Reshaping a minibinder for a partly greasy, partly charged site

This site asks a binder to cover exposed methionine, isoleucine and tyrosine side chains while accommodating the glutamates and arginine beside them. Nonpolar groups gain from burial, whereas charges resist it unless they find partners. The target is a bacterial protein-N(pi)-phosphohistidine--D-fructose phosphotransferase, possibly just one domain of it, and the binder is a 74-residue minibinder. All structures and binding outcomes here come from computation, not measurement.

Target sequence: MKLVAVTACPTGIAHTYMAAEQLERVAKKMGLTIKVETQGAMGIENELKPEDIKEAASVILAVGIAVQKRERFEGKRIFEFSVQEAIKNAEGILQKVKEEIGG

Starting binder: SKPTTIATLITIYFIIATILVTITTRIIRRILRRVGRPSRRTRRVIRRIFKTTVRLLFLTARITNQLIERVENQ

Co-folded model of the target and the binder:
Amino acid sequence: MKLVAVTACPTGIAHTYMAAEQLERVAKKMGLTIKVETQGAMGIENELKPEDIKEAASVILAVGIAVQKRERFEGKRIFEFSVQEAIKNAEGILQKVKEEIGG
Amino acid sequence: SKPTTIATLITIYFIIATILVTITTRIIRRILRRVGRPSRRTRRVIRRIFKTTVRLLFLTARITNQLIERVENQ
């Protein structure tokens, strides 16, 4: 199962990167494939391409602000969480998403 | 315990991140106070300093995650 995610945080770059790392670590542990785009002070990094989004079973938004280029996700199943939730409970997030898409 | 150790590692990451951001902010403020209105070259130096800080934060997050993985695999 392939997933895509965006992390974006008004509080700072440190939270954005740690959220991305937690999602990647836990996805690896669960045998899931994930690509995580970060949106922060340096702009968009590891940007999701149209083929990444098309191949993904769903989209995870771990955000504290409005996501840039949200129109890319029209027609996809979207799950929204806070950045802090992604840092502290990435396992709960990914378990919920996996269960809801067909686990 | 593993959950306590993982929480500690994440806390250390944010402490290091705060130190890095504080140092960067002080350097940038010192530059801006000395020059007043920044030139194109000065703005490029400031952006380079900021970019270095961002790269260090990313590296620190990656190292923290590697340490967490080692704790989980014990």

At the start, Y13 and F14 on the binder's first helix cover target A14 and M18. Its second helix runs from target M42, past I13 and Y17, to a polar patch formed by E21, Q22, E24, R25 and K29. Each mutant is built from and compared with the parent sequence, meaning the best design so far. Its replacements carry forward only if it becomes the new parent.

Q: What do R62Y and N65L do on the binder's second helix?

A: Predicted binding is far weaker. Binder R62 forms salt bridges with target E21 and E24, while N65 hydrogen-bonds to target E21, Q22 and R25. The mutant cannot be placed reliably, but losing both the charge and the amide plausibly leaves this patch short of partners.

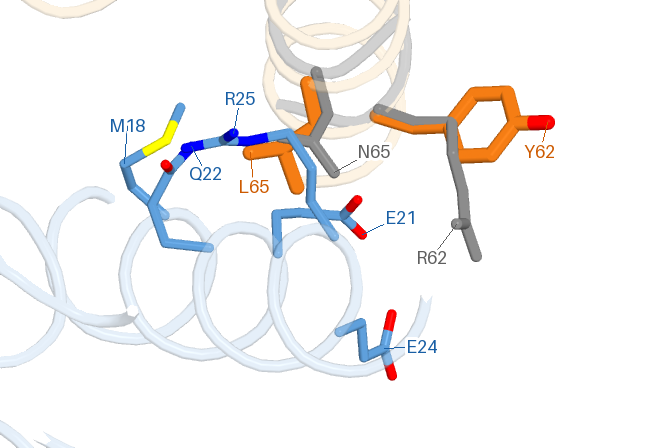
R62Y and N65L are laid onto the parent's pose near target E21, Q22, E24 and R25, with old side chains gray, new ones orange and target residues blue. Dashes in these pictures mark polar contacts in a single prediction; the description keeps to bonds found in a majority of the models.

Q: How does the binder respond to F50L with N65Y?

A: It has much weaker predicted binding, and no dependable pose. Leucine offers less surface than binder F50 lays against target I13, A41 and M42, and tyrosine may be too large for the hydrogen bonds of binder N65. Either could be responsible.

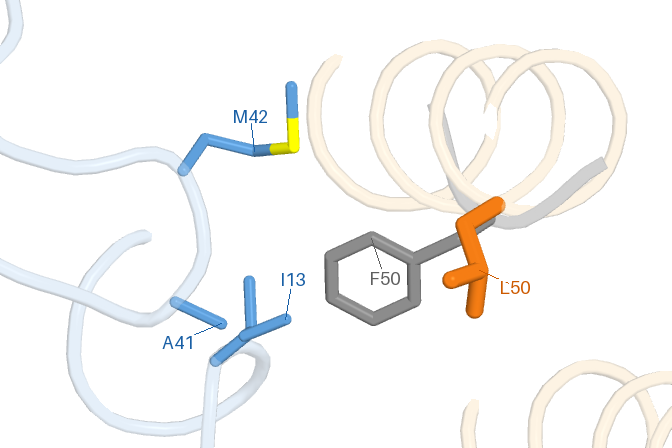
F50L is overlaid on the parent's pose beside target I13, A41 and M42.

Q: What about F14M and E69D, one on each helix?

A: This mutant's predicted binding is far weaker. In the parent, F14 touches target A14, H15, M18 and I87, and E69 lies against target R25. A flexible methionine or a shorter acid might fit less well, though the new contacts are too uncertain to tell.

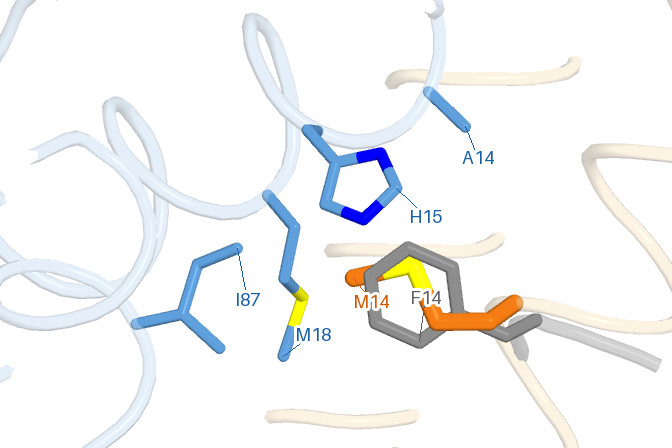
F14M is shown among target A14, H15, M18 and I87.

Q: What follows from Y13F and V54L?

A: Predicted binding becomes much weaker, with no clear binding geometry. Phenylalanine lacks the hydroxyl with which binder Y13 can hydrogen-bond to the backbone of target A14. Leucine also adds bulk where binder V54 meets target I13, Y17 and M42, so the cause stays open.

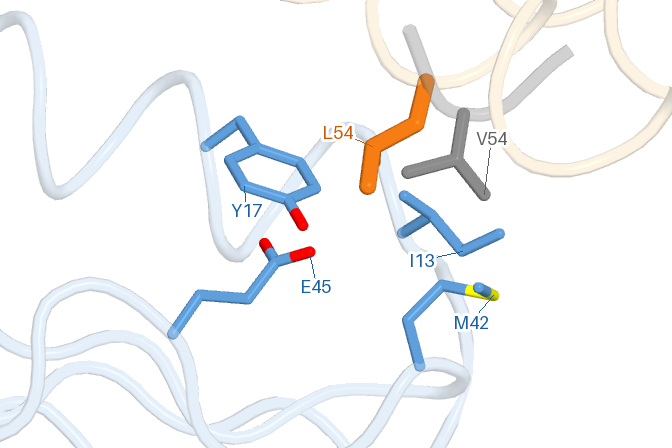
V54L appears with target I13, Y17, M42 and E45.

Q: How do Y13I and R62H fare together?

A: The pair gives far weaker predicted binding and an uncertain placement. Isoleucine cannot supply tyrosine's hydrogen bond to target A14, and histidine, short and mostly neutral, is probably a poor substitute for arginine beside target E21 and E24.

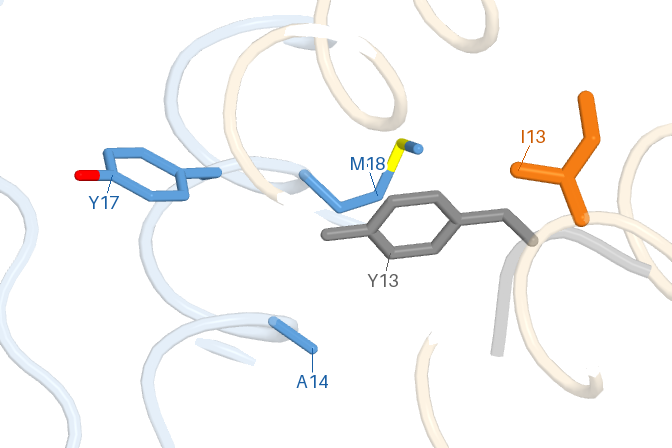
Y13I is laid onto the parent's pose near target A14, Y17 and M18.

Q: What happens with K51I and I68F?

A: Binding is predicted to be much weaker. Binder K51 rests on target M42, and binder I68 on target R25. The replacements bring a branched chain and a rigid ring, but without a trustworthy pose the contacts do not explain the loss.

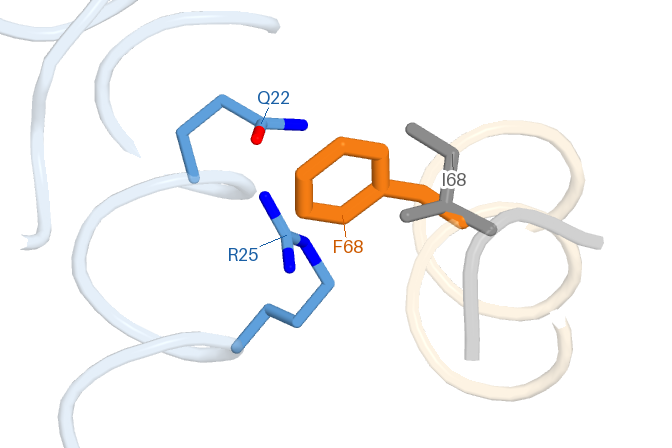
I68F is superimposed on the parent's pose by target Q22 and R25.

Q: And A61V combined with N65K?

A: Far weaker predicted binding results, and the pose is unresolved. Valine may crowd target Y17, which the small binder A61 touches. Lysine replaces the hydrogen-bonding amide of binder N65 with a positive charge that target R25 could repel.

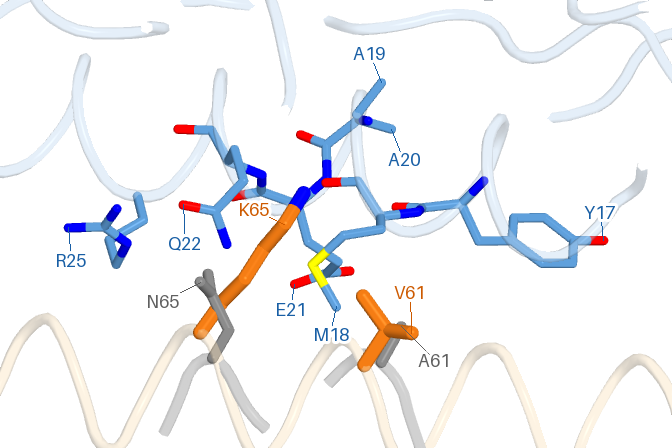
A61V and N65K are laid onto the parent's pose along target Y17, M18, E21, Q22 and R25.

Q: What do E69F and E72P do near the binder's C-terminus?

A: They make predicted binding much weaker. Binder E69 contacts target R25, and E72 forms salt bridges with target R25 and K29. No reliable pose emerges, but both negative charges are gone, and proline may fray the helix.

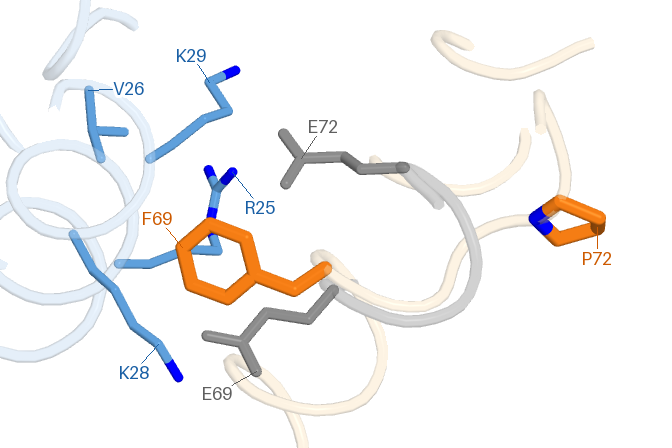
E69F and E72P are overlaid on the parent's pose near target R25, V26, K28 and K29.

Q: What is the effect of F58V with E72N?

A: Again predicted binding is far weaker, and the mutant's position is uncertain. Valine may fall short of target Y17, which binder F58 covers, while neutral asparagine cannot keep the salt bridges to target R25 and K29.

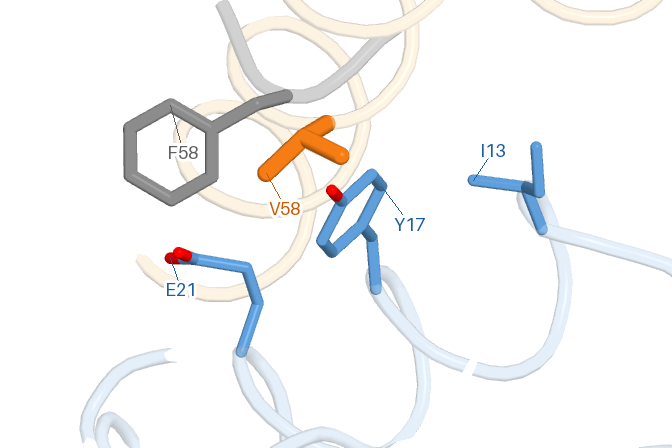
F58V is set on the parent's pose beside target I13, Y17 and E21.

Q: What does F14T do alone?

A: Predicted binding is stronger, and this mutant becomes the parent sequence. Of phenylalanine's partners, threonine keeps only target A14, and the binder shifts. Binder I10 now reaches target M18, and V21 reaches target A41 and M42, while binder Y13 loses its hydrogen bond and F50 leaves target I13 and A41. The smaller side chain may let the helices settle more favorably.

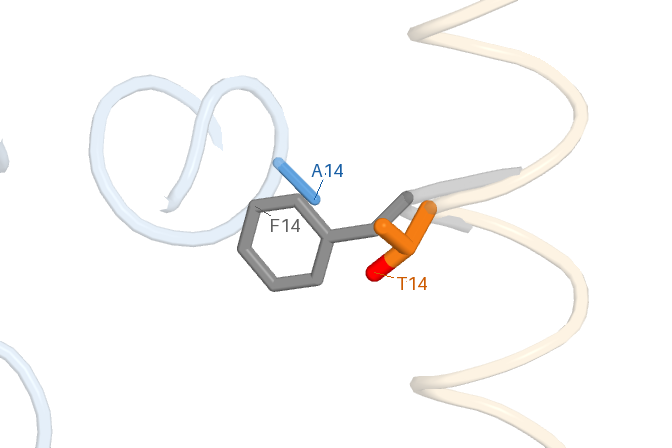
F14T is shown by target A14, with the old binder laid onto the new pose.

Q: What comes of F50K and F58R?

A: Stronger predicted binding makes this the new parent. Binder F58 touches target Y17, A20 and T38; arginine keeps Y17 and A20 and adds salt bridges to target E21 and E24. Binder K50 retains target M42 but lets go of E45. Charge pairing is a likely contributor, although neither replacement is tested alone.

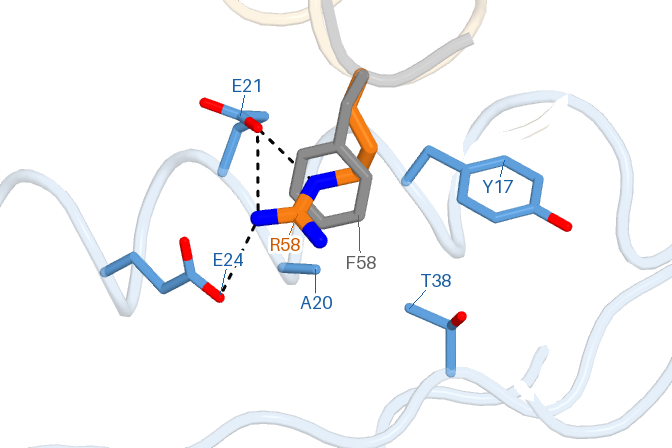
F58R appears with target Y17, A20, E21, E24 and T38.

Q: How does R58Y with T64K compare?

A: Its predicted binding is far weaker. Binder Y58 lies against target A20, E21 and E24, without arginine's salt bridges or its contact with target Y17. Binder K64 presses on target M18, which threonine only grazes, so a charge beside a nonpolar surface may share the blame.

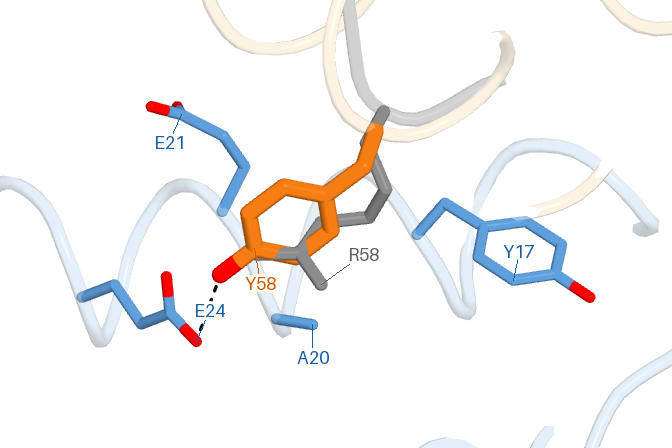
R58Y is drawn beside target Y17, A20, E21 and E24.

Q: What if the binder carries V21W and L57I?

A: Predicted binding is weaker. Binder W21 extends valine's contact with target I13 to A41 and M42, position 57 still touches target Y17, and binder Y13 regains its hydrogen bond to target A14. These added contacts do not account for the decline.

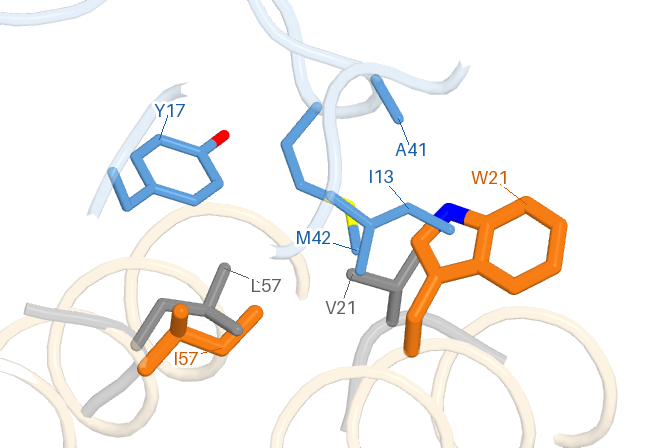
V21W and L57I are shown with target I13, Y17, A41 and M42.

Q: Where do A17R and V54L lead?

A: To much weaker predicted binding. Binder R17 keeps alanine's contacts with target I13 and A14 and hydrogen-bonds to the backbone of target G12. However, position 54 loses target Y17, binder V21 leaves target I13, and N65 loses its bond to target Q22. The extra bulk may disturb the surrounding fit.

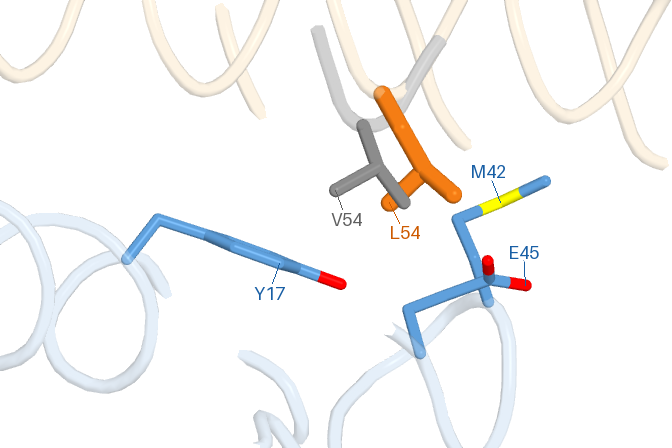
V54L is pictured against target Y17, M42 and E45.

Q: What results from K51Q and R58Q?

A: The mutant is far weaker in predicted binding. Binder K51 only brushes target E45, and glutamine there finds no lasting partner. Binder Q58 loses the salt bridges to target E21 and E24 and scarcely reaches Y17 and E21, making it the likelier cause.

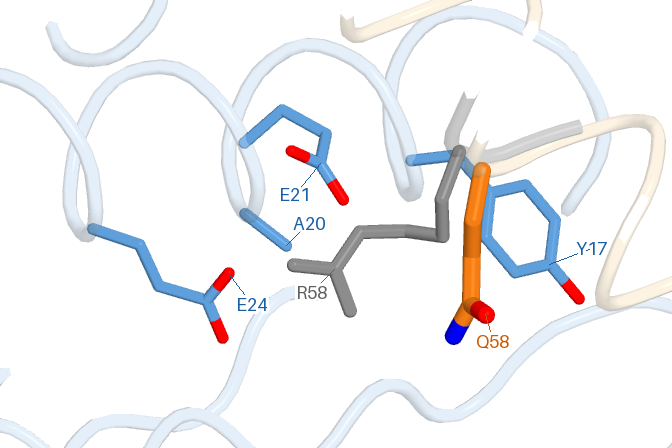
R58Q is seen near target Y17, A20, E21 and E24.

Q: What do Y13I and A17H do on the first helix?

A: Together they give stronger predicted binding, and both enter the parent sequence. Binder I13 keeps tyrosine's contacts with target A14 and M18. Binder H17 reaches target Y17 as well as I13 and A14, and binder V21 regains target A41 and M42. Y13I fares badly alongside R62H in the starting design, so its companion or background evidently matters.

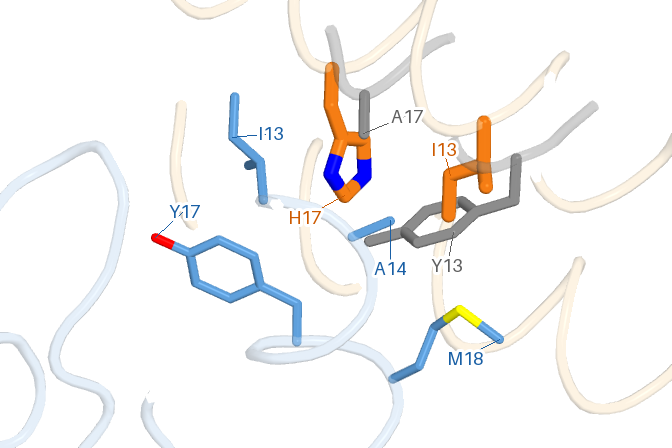
Y13I and A17H are shown with target I13, A14, Y17 and M18.

Q: How does R58Y behave alongside L57V?

A: Predicted binding is about unchanged, so the parent stays. Position 57 still touches target Y17. Binder Y58 rests on target A20 and E21 without salt bridges, while binder H17 and N65 gain hydrogen bonds to the target's A14 backbone and E21, respectively. These may compensate, suggesting that arginine's bridges are not indispensable.

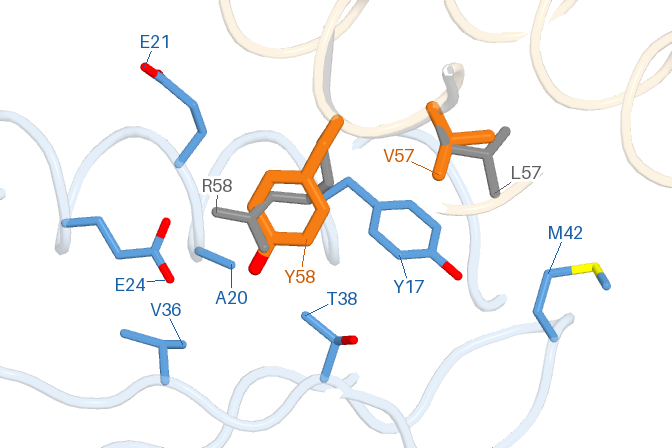
L57V and R58Y appear among target Y17, A20, E21, E24, T38 and M42.

Q: What is the outcome of V54Y and T64Y?

A: Binding is predicted to be stronger, and both are carried forward. Binder V54 touches target M42 and E45, whereas tyrosine spans target Y17, T38 and E45, a mixed surface that may suit a ring with a polar tip. Position 64 loses target M18 and has no stable partner. The contacts point to binder Y54, though no mutant isolates it.

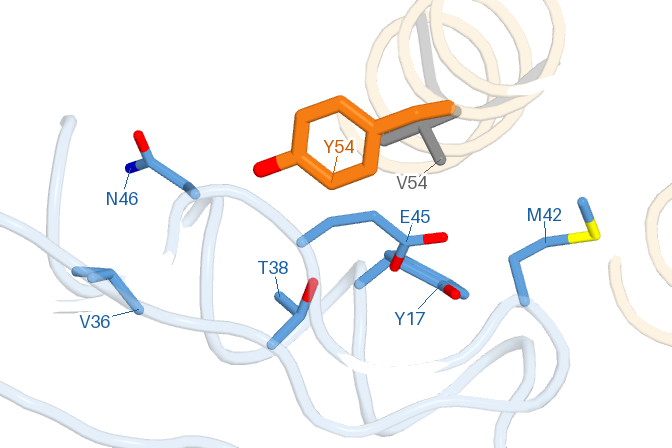
V54Y is drawn with target Y17, T38, M42 and E45.

Q: What changes with A61L and R62W?

A: Predicted binding turns far weaker, with no credible pose. Binder A61 sits against target Y17 and M18, where leucine may not fit, and tryptophan cannot reproduce the salt bridge from binder R62 to target E21.

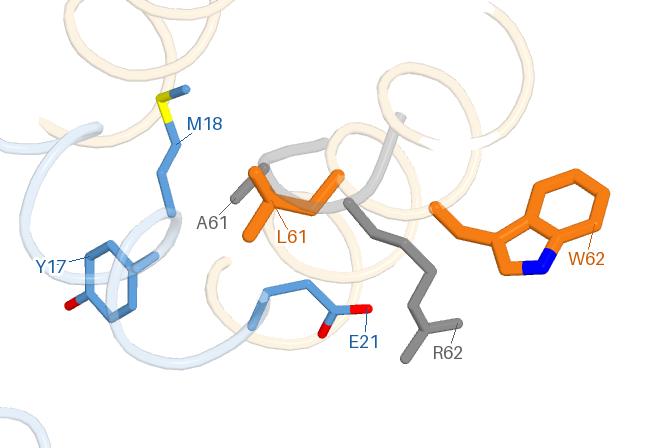
A61L and R62W are shown beside target Y17, M18 and E21.

The best design overall carries Y13I, F14T, A17H, F50K, V54Y, F58R and T64Y. Its predicted binding is far stronger than that of the start, and its interface is modelled with confidence.

Final binder: SKPTTIATLITIITIIHTILVTITTRIIRRILRRVGRPSRRTRRVIRRIKKTTYRLLRLTARIYNQLIERVENQ

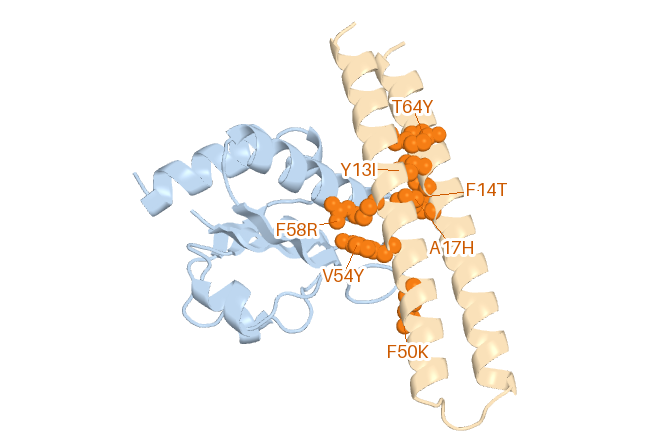
The whole final complex has the target in pale blue and the binder in pale orange, with side chains that differ from the start as orange spheres.

The predictions favor close coverage of the target's nonpolar surface. On the binder's first helix, that means an aliphatic I13 against target M18, and a histidine at 17 that touches target I13, A14 and Y17 and hydrogen-bonds to the A14 backbone. Binder V21, T24, K50 and T53 surround target M42, while binder Y54, L57 and a small A61 gather around target Y17. Threonine is preferred to phenylalanine at binder position 14, the only preference shown by a lone replacement.

At the polar patch, the predictions favor complementary partners: arginine at binder 58 for target E21 and E24, another at 62 for E21, and asparagine at 65, which ends up hydrogen-bonded to the backbone of target M18. Tyrosine at 58 is tolerated in one setting.

They disfavor enlarging binder A61, replacing R62 or N65, and removing the negative charge at E72, although that residue has no steady contact in the final interface. Leucine at 54 and lysine at 64 also appear only in mutants with much weaker predicted binding. All these cautions rest on paired replacements. Bulk that merely adds contacts is no assurance of stronger predicted binding, which seems to depend on matching size and charge to each part of the site.